# Reading an antibody interface on an arginine-rich helical surface

The surface at stake is mostly helical and strongly positive. Arg15, Arg19, Arg22, Arg88 and Arg91 project from its helices, with Arg12 on a nearby loop. Between them lies a small greasy patch made by Leu8, Leu84 and Ala87. It belongs to the DNA polymerase III subunit delta from Rhodobacterales, and the sequence used may be only one domain of it.

Target sequence: MKDILNQLQDLRRPRLLIRAARHGVDNYRRERDLPRHIKSGALPRSGASLFKLMEIEAMENARRLGGEAEYNLVAHVDVLIAILGEARILRASRHEAGQIT

The binder is an antibody Fv, a heavy and a light variable domain, numbered sequentially along each chain.

Starting heavy and light chains: VH: QVQLVQSGAEVKKPGASVKLSCKASGFNFIKDDISWVRQAPGQGLEWMGEIDVEFGITNYAQKFQGRVTITADTSTSTAYMELSSLRSEDTAVYYCARFAPPAPVPPSGGDDDGLASWGQGTLVTVSS VL: DIQMTQSPSSLSASVGDKVTITCHASQGINKNLAWYQQKPGKAPKPLIYAASNLQSGVPSRFSGGGSGADYTLTISSLQPEDFATYYCQQLYGTPLTFGQGTKVEIK

Co-folded model of the target and the binder:
Amino acid sequence: MKDILNQLQDLRRPRLLIRAARHGVDNYRRERDLPRHIKSGALPRSGASLFKLMEIEAMENARRLGGEAEYNLVAHVDVLIAILGEARILRASRHEAGQIT
Amino acid sequence: QVQLVQSGAEVKKPGASVKLSCKASGFNFIKDDISWVRQAPGQGLEWMGEIDVEFGITNYAQKFQGRVTITADTSTSTAYMELSSLRSEDTAVYYCARFAPPAPVPPSGGDDDGLASWGQGTLVTVSS
Amino acid sequence: DIQMTQSPSSLSASVGDKVTITCHASQGINKNLAWYQQKPGKAPKPLIYAASNLQSGVPSRFSGGGSGADYTLTISSLQPEDFATYYCQQLYGTPLTFGQGTKVEIK
Repeated sequence: MKDILNQLQDLRRPRLLIRAARHGVDNYRRERDLPRHIKSGALPRSGASLFKLMEIEAMENARRLGGEAEYNLVAHVDVLIAILGEARILRASRHEAGQIT
Repeated sequence: QVQLVQSGAEVKKPGASVKLSCKASGFNFIKDDISWVRQAPGQGLEWMGEIDVEFGITNYAQKFQGRVTITADTSTSTAYMELSSLRSEDTAVYYCARFAPPAPVPPSGGDDDGLASWGQGTLVTVSS
Repeated sequence: DIQMTQSPSSLSASVGDKVTITCHASQGINKNLAWYQQKPGKAPKPLIYAASNLQSGVPSRFSGGGSGADYTLTISSLQPEDFATYYCQQLYGTPLTFGQGTKVEIK
């Protein structure tokens, strides 16, 4: 099974979406922002949250590619921000533990 | 202060692959986007693709999709570009280049600083 | 793909002349445009970012302007070191295409 950070590297999205998410990621706060995407009582660890967020993002990207009226650019950028924020947190926690992907 | 130092010239046969390196020195490599740009002899500049170094997310020109792979190794501050299934028309100088960090207050109307730092270039010659 | 067309493809000018190079995008690019200078055997040197902002260390005789699909690079008084090829690049959408270049030669 491919590591979740390695799956992120295979992400292929329009540059404007990635750039928008990149601009927002420095203001990401998981306690404030993650509950908008993951409706659970306790916030998952970043590896589990990444898996769920990438599923949500893939569904929104499919709406974009299909030209669907339900596609929401702001929501798409919001979930991308959360993906990048959780990836940063996961990478930092693995580095502290001496674990390198 | 920021330098991009590229690997040396390569001579390849058609059908082979080449993997070029681009070593950054300075700080904030992880915050950079690295682009690869080529220039055939006597021709203009052609953008090939880019990588967001921190997250490993890439974008490629459609012309190179399926033949190009751009990677980065944050532990060595080195970006790589691999081009497969080489043809004679792939003979070119290959540059790596990085975007400058944005100013503290973004410019009105534009949000990219362009390719502020360039490597010295690597000649790849593809001949039978 | 956004196509970038520079005009002219080449020009001859004397030291002290005002030189204007234009860059036309096949769609609006919202000032996401950079200009580069390249001398033979050298990597491109950045000049202008975001259509009108000078890169650090670029002489004030260089200026950029334009909006929408149409942009200009101006050299107010050409100097001997300015004989080079100039490229525009759009940064609005991938692929991040370049213009075909404008060669500036001494008359």

In the starting model, acidic heavy-chain residues face the arginines: Asp33 in CDR-H1, Glu50, Asp52 and Glu54 in CDR-H2, and Asp112 in CDR-H3. Heavy Phe55 covers the greasy patch, while light Thr94 and Leu96 in CDR-L3 rest against target Arg15. Each trial altered the incumbent, the best design so far. Every effect described here comes from a structure prediction model's rating of the interface; the structures are computed too, and nothing was measured.

## Trial 1: heavy D52I/F55Y/V105T, light T94I

This trial combined four substitutions, heavy D52I/F55Y/V105T and light T94I, and predicted binding was improved, making the variant the new incumbent. Heavy Asp52 had paired with target Arg22; Ile52 gave up that salt bridge but still lay against the arginine. Heavy Tyr55 kept Phe55's contact with Leu84 and Ala87, reached Leu8, and added a hydrogen bond to the backbone of Leu84. Light Ile94 stayed against Arg15, and heavy residue 105 had no steady target contact either way. Tyrosine's pairing of an aromatic ring with a polar group may have helped, but the four changes cannot be separated.

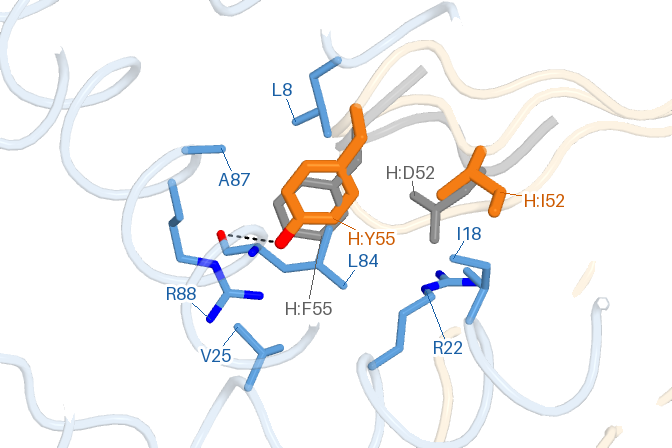
Heavy F55Y and D52I near target Leu8, Arg22, Leu84 and Ala87, with old side chains in gray, new ones in orange and target residues in blue. Only one of the repeated predictions is pictured each time, with dashes for its possible hydrogen bonds; only those that persist from model to model count as bonds in the text.

## Trial 2: heavy K31E/Y55L

Heavy K31E/Y55L left predicted binding greatly reduced, so the incumbent stayed. Lys31, in CDR-H1, sat near target Arg88, a clash of like charges that glutamate might have been expected to relieve. Yet the model could no longer place the antibody with confidence. Leu55 is greasy but has neither tyrosine's ring nor its polar group, a plausible part of the loss, though the pair was tested only together.

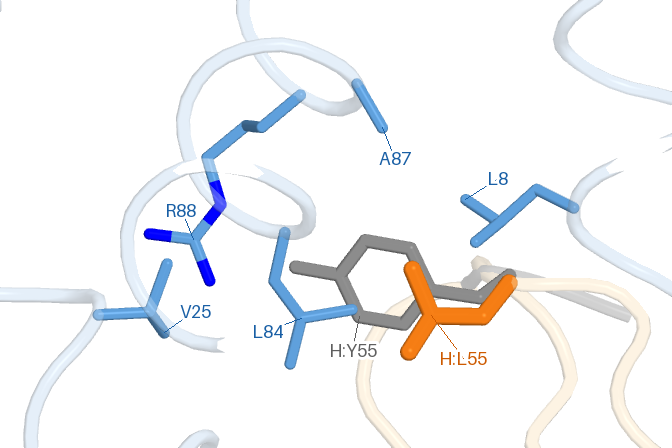
Heavy Y55L, laid onto the incumbent's pose, beside target Leu8, Leu84, Ala87 and Arg88.

## Trial 3: heavy I52K/G56S, light I94F/L96K

With heavy I52K/G56S and light I94F/L96K, predicted binding was again greatly reduced, and the variant was dropped. Before the change, heavy Ile52 lay against target Arg22, light Ile94 and Leu96 lay against Arg15, and heavy Gly56 only grazed Gln9. No reliable placement survived. Two new lysines facing an arginine-rich surface probably brought repulsion, although the share of each substitution is unknown.

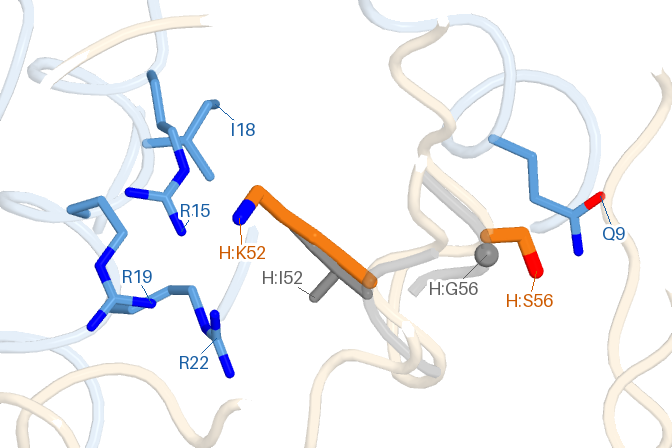
Heavy I52K and G56S, laid onto the incumbent's pose, near target Gln9, Arg15, Arg19 and Arg22.

## Trial 4: heavy Y55N/G56L

Next came two neighbours in CDR-H2, heavy Y55N/G56L; predicted binding fell sharply, and the incumbent held. Tyr55 had been covering Leu8, Leu84 and Ala87 while bonding to the Leu84 backbone. Asparagine is polar but small and not aromatic, so it probably could not cover that patch. Leu56 put bulk where glycine had none, and may have contributed. The model offered no trustworthy pose to examine.

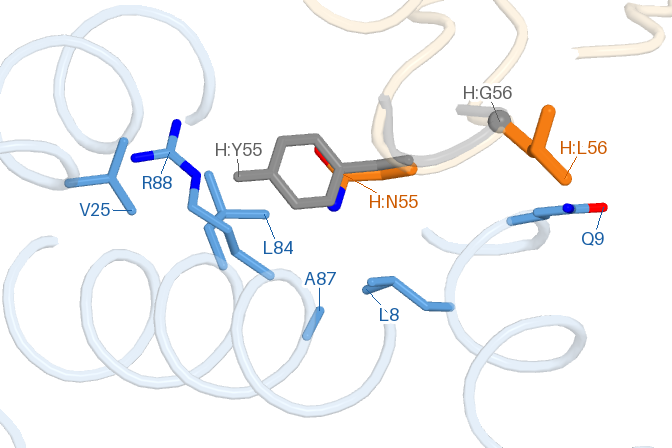
Heavy Y55N and G56L, laid onto the incumbent's pose, around target Leu8, Gln9, Leu84 and Ala87.

## Trial 5: heavy E54L/D112E

Heavy E54L/D112E took away one acid and lengthened another, and predicted binding was greatly reduced; neither substitution was kept. Glu54 had formed a salt bridge with target Arg88, and Asp112 had bridged Arg15 and Arg19. Leucine cannot carry the first charge, which may explain some of the loss. Glutamate keeps the second but is longer. Without a confident pose, the two effects cannot be told apart.

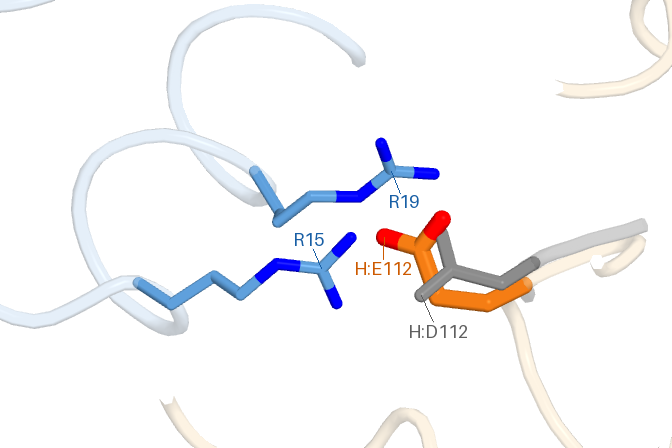
Heavy D112E, laid onto the incumbent's pose, facing target Arg15 and Arg19.

## Trial 6: heavy K31R

A lone substitution, heavy K31R, was tried in CDR-H1, and predicted binding was improved; Arg31 was carried forward. The contacts do not readily explain why. Arginine is as positive as lysine and still sat close to target Arg88. Elsewhere, heavy Ile57 now met Gln9 and light Tyr92 met Leu16, small gains that may reflect a slightly different fit.

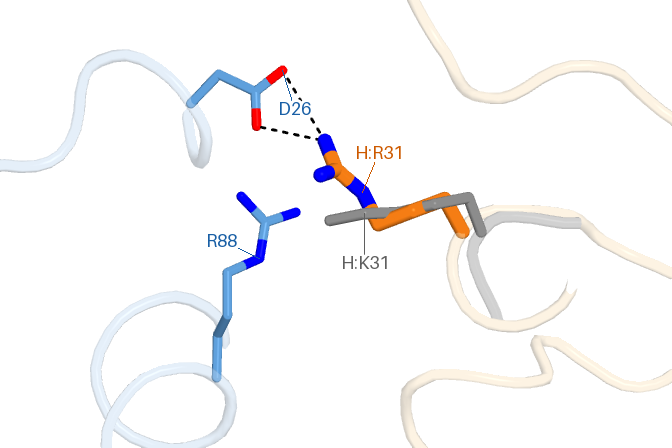
Heavy K31R near target Asp26 and Arg88.

## Trial 7: heavy D33S/P104L

For heavy D33S/P104L, predicted binding was greatly reduced, and the incumbent remained. Asp33 had made salt bridges with target Arg19 and Arg22, whereas Pro104, in CDR-H3, had only brushed His23 and Asn27. Serine is uncharged, so losing the acid is a reasonable suspect. Leu104 was changed at the same time, however, and the model gave no dependable pose.

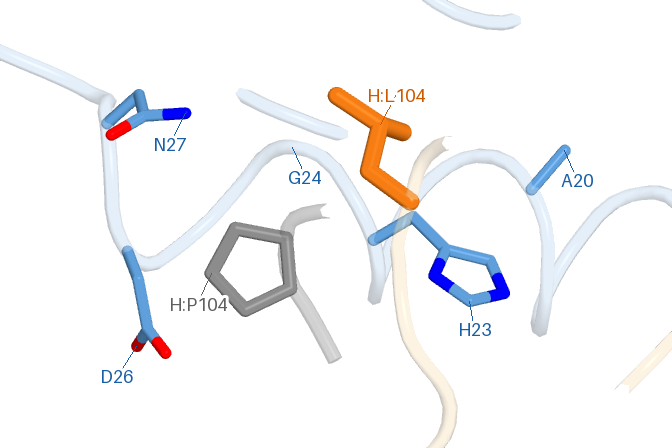
Heavy P104L, laid onto the incumbent's pose, near target His23 and Asn27.

## Trial 8: heavy F99D

Heavy F99D, at the start of CDR-H3, left predicted binding essentially unchanged, so Phe99 stayed in the incumbent. Phe99 had only skimmed target Arg15; Asp99 formed a salt bridge with it, as opposite charges would suggest. Heavy Asp111 also gained one with Arg19, but heavy Ile52 lost its contact with Arg22. The gains and the loss may have offset each other.

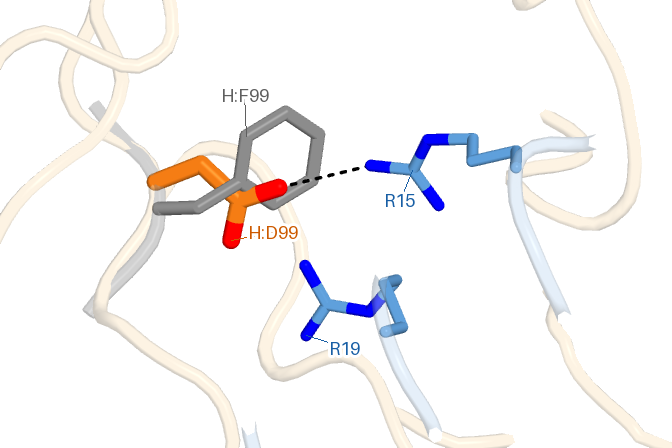
Heavy F99D beside target Arg15 and Arg19.

## Trial 9: heavy Y55H, light Y92M

Heavy Y55H was joined by light Y92M, and predicted binding was greatly reduced; both tyrosines were retained. Heavy Tyr55 had covered Leu8, Leu84 and Ala87, and light Tyr92 had touched Leu16. Histidine is aromatic but smaller and more polar than tyrosine, so it may suit the greasy patch less well. With no confident pose and two substitutions, that remains a suggestion.

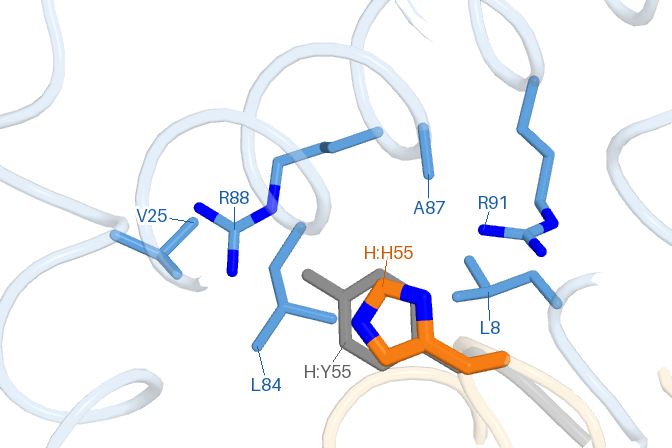
Heavy Y55H, laid onto the incumbent's pose, by target Leu8, Leu84, Ala87 and Arg88.

## Trial 10: heavy Y55F/P102G

Under heavy Y55F/P102G, predicted binding was reduced, though less drastically than in the previous trial, and the incumbent stood. Phe55 still lay on Leu84 and Ala87 but lost Leu8 and the hydrogen bond to the Leu84 backbone, which phenylalanine has no polar group to make. Gly102 lost Pro102's contacts with Arg19, Arg22 and His23. Either loss could matter.

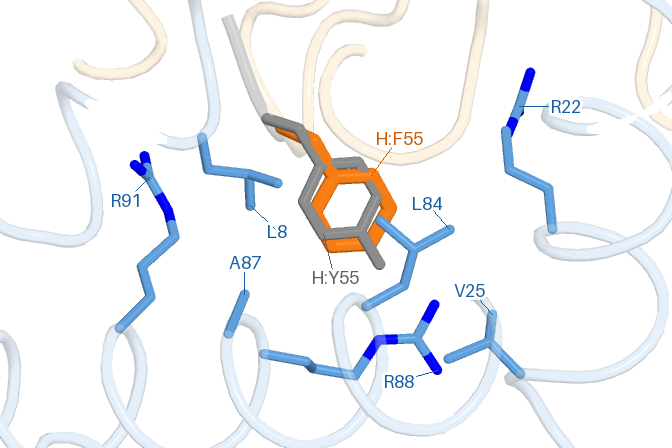
Heavy Y55F over target Leu8, Leu84 and Ala87.

## Trial 11: heavy E50P

Heavy E50P was tested alone, and predicted binding was reduced, so Glu50 was kept. Glu50, in CDR-H2, had formed a salt bridge with target Arg15; Pro50 made no steady contact. The likeliest reason is the missing negative charge. Heavy Asp33 also lost its salt bridge with Arg19, so the disturbance reached beyond the altered residue.

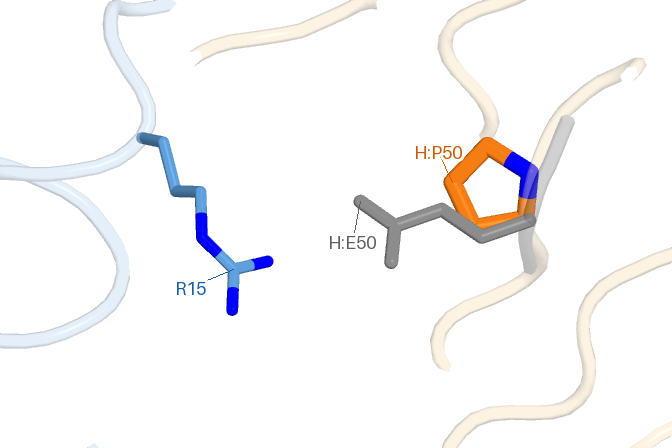
Heavy E50P facing target Arg15.

## Trial 12: heavy T58Q/F99E

Heavy T58Q/F99E joined a CDR-H2 change to one in CDR-H3; predicted binding was improved, and the variant became the incumbent. The listed contacts give little reason. Gln58 held target Arg12 through its own backbone, in place of Thr58's hydrogen bond. Glu99, like Phe99, only grazed Arg15, and heavy Asp33 lost its salt bridge with Arg19. An acid near Arg15 may still be favorable at longer range, but the two effects were not separated.

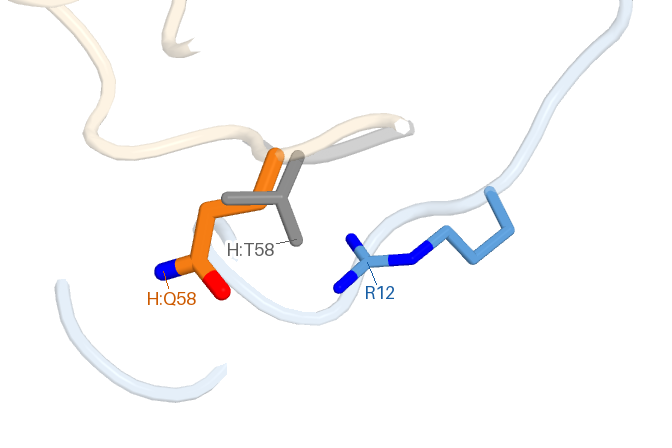
Heavy T58Q beside target Arg12.

## Trial 13: heavy Q58Y/P102Y/D111N, light G93Y

Four substitutions, heavy Q58Y/P102Y/D111N and light G93Y, left predicted binding greatly reduced, and none was kept. Tyr58 kept the backbone hydrogen bond to Arg12 and even lay against it. But Tyr102 only brushed His23, where Pro102 had rested on both Arg22 and His23, and Asn111 lost Asp111's backbone hydrogen bond to Arg19. Light Tyr93 made no steady contact. Added bulk may have disturbed the fit, with no single culprit identifiable.

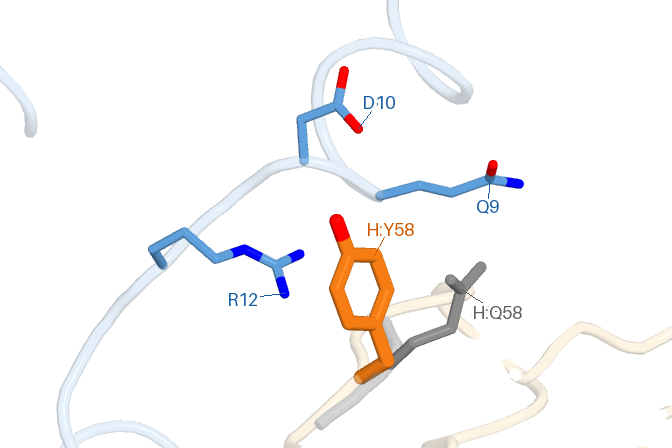
Heavy Q58Y near target Gln9, Asp10 and Arg12.

## Trial 14: heavy E99Y

Heavy E99Y, a single substitution, reduced predicted binding, and Glu99 was retained. Glu99 had only grazed target Arg15, and Tyr99 had no steady contact at all. Tyrosine lacks glutamate's negative charge, which probably matters beside an arginine even when contact is light.

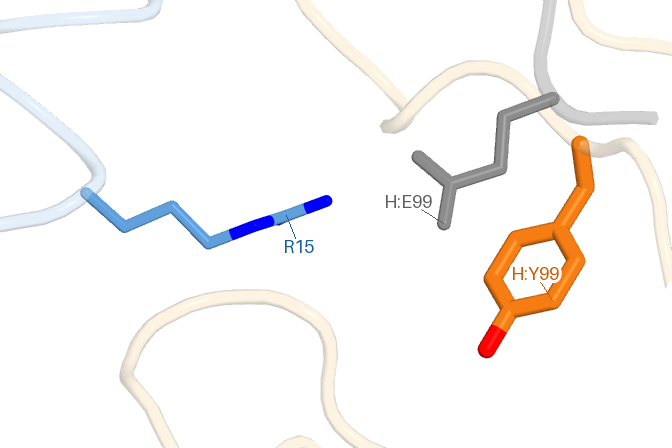
Heavy E99Y near target Arg15.

## Trial 15: heavy G56N/D111E, light Y92R/L96E

Heavy G56N/D111E and light Y92R/L96E were combined, and predicted binding was greatly reduced, leaving the incumbent in place. Some local contacts looked better: heavy Asn56 hydrogen-bonded to Gln9, and light Glu96 made a salt bridge with Arg15. But the whole pose shifted. Heavy Tyr55 lost Leu8, heavy Gln58 lost its backbone bond to Arg12, and heavy Glu111 made no steady contact. The new contacts apparently did not repay those losses, whichever substitution caused them.

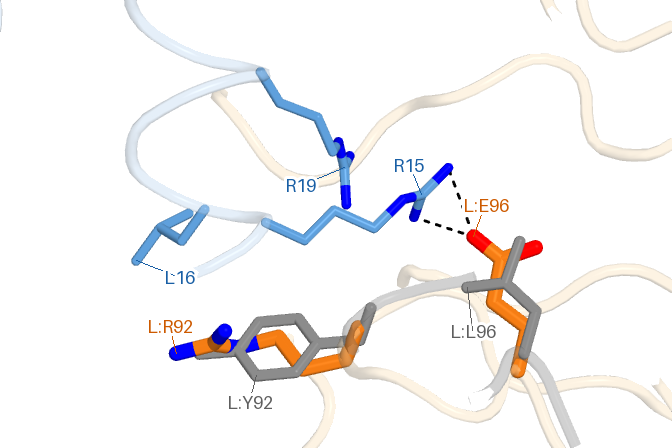
Light Y92R and L96E near target Arg15, Leu16 and Arg19.

## The final design

The best design was the one from trial 12. Its predicted binding was far better than the starting antibody's.

Final heavy and light chains: VH: QVQLVQSGAEVKKPGASVKLSCKASGFNFIRDDISWVRQAPGQGLEWMGEIIVEYGIQNYAQKFQGRVTITADTSTSTAYMELSSLRSEDTAVYYCAREAPPAPTPPSGGDDDGLASWGQGTLVTVSS VL: DIQMTQSPSSLSASVGDKVTITCHASQGINKNLAWYQQKPGKAPKPLIYAASNLQSGVPSRFSGGGSGADYTLTISSLQPEDFATYYCQQLYGIPLTFGQGTKVEIK

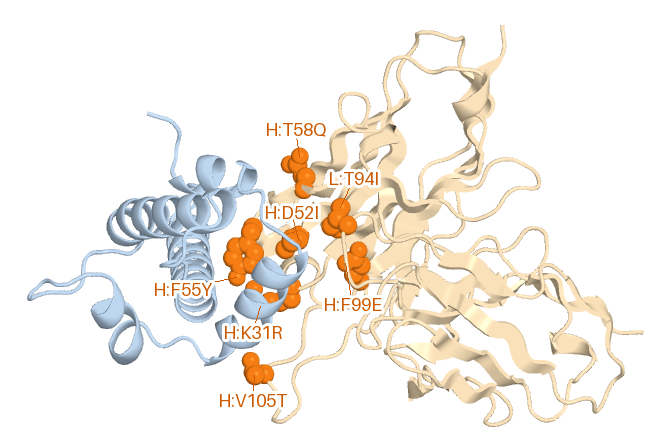
The whole final complex, with the target in pale blue, the binder in pale orange and the side chains that differ from the start as orange spheres.

## What this target wants from a binder

The predictions favor negative charge facing the arginines. Heavy Glu50 has the clearest support, since replacing it alone reduced predicted binding. Heavy Asp33, Glu54 and Asp112 fit the same pattern, but were changed only alongside other residues. At heavy 99, glutamate was favored over tyrosine, while aspartate did no better than phenylalanine.

Over Leu8, Leu84 and Ala87, they favor heavy Tyr55, a large aromatic with a polar group. Leucine, asparagine, histidine and phenylalanine all appeared there in weaker variants, though never alone. Beside Arg15, light Ile94 and Leu96 offer compact greasy contacts; variants replacing them fared much worse, again in combinations.

Charge is not the whole story: at heavy 31, arginine was favored over lysine despite nearby Arg88. It seems wise to avoid new lysines facing the arginines, to leave heavy Gly56 and Pro102 alone, and to distrust a new contact that comes with a shifted pose.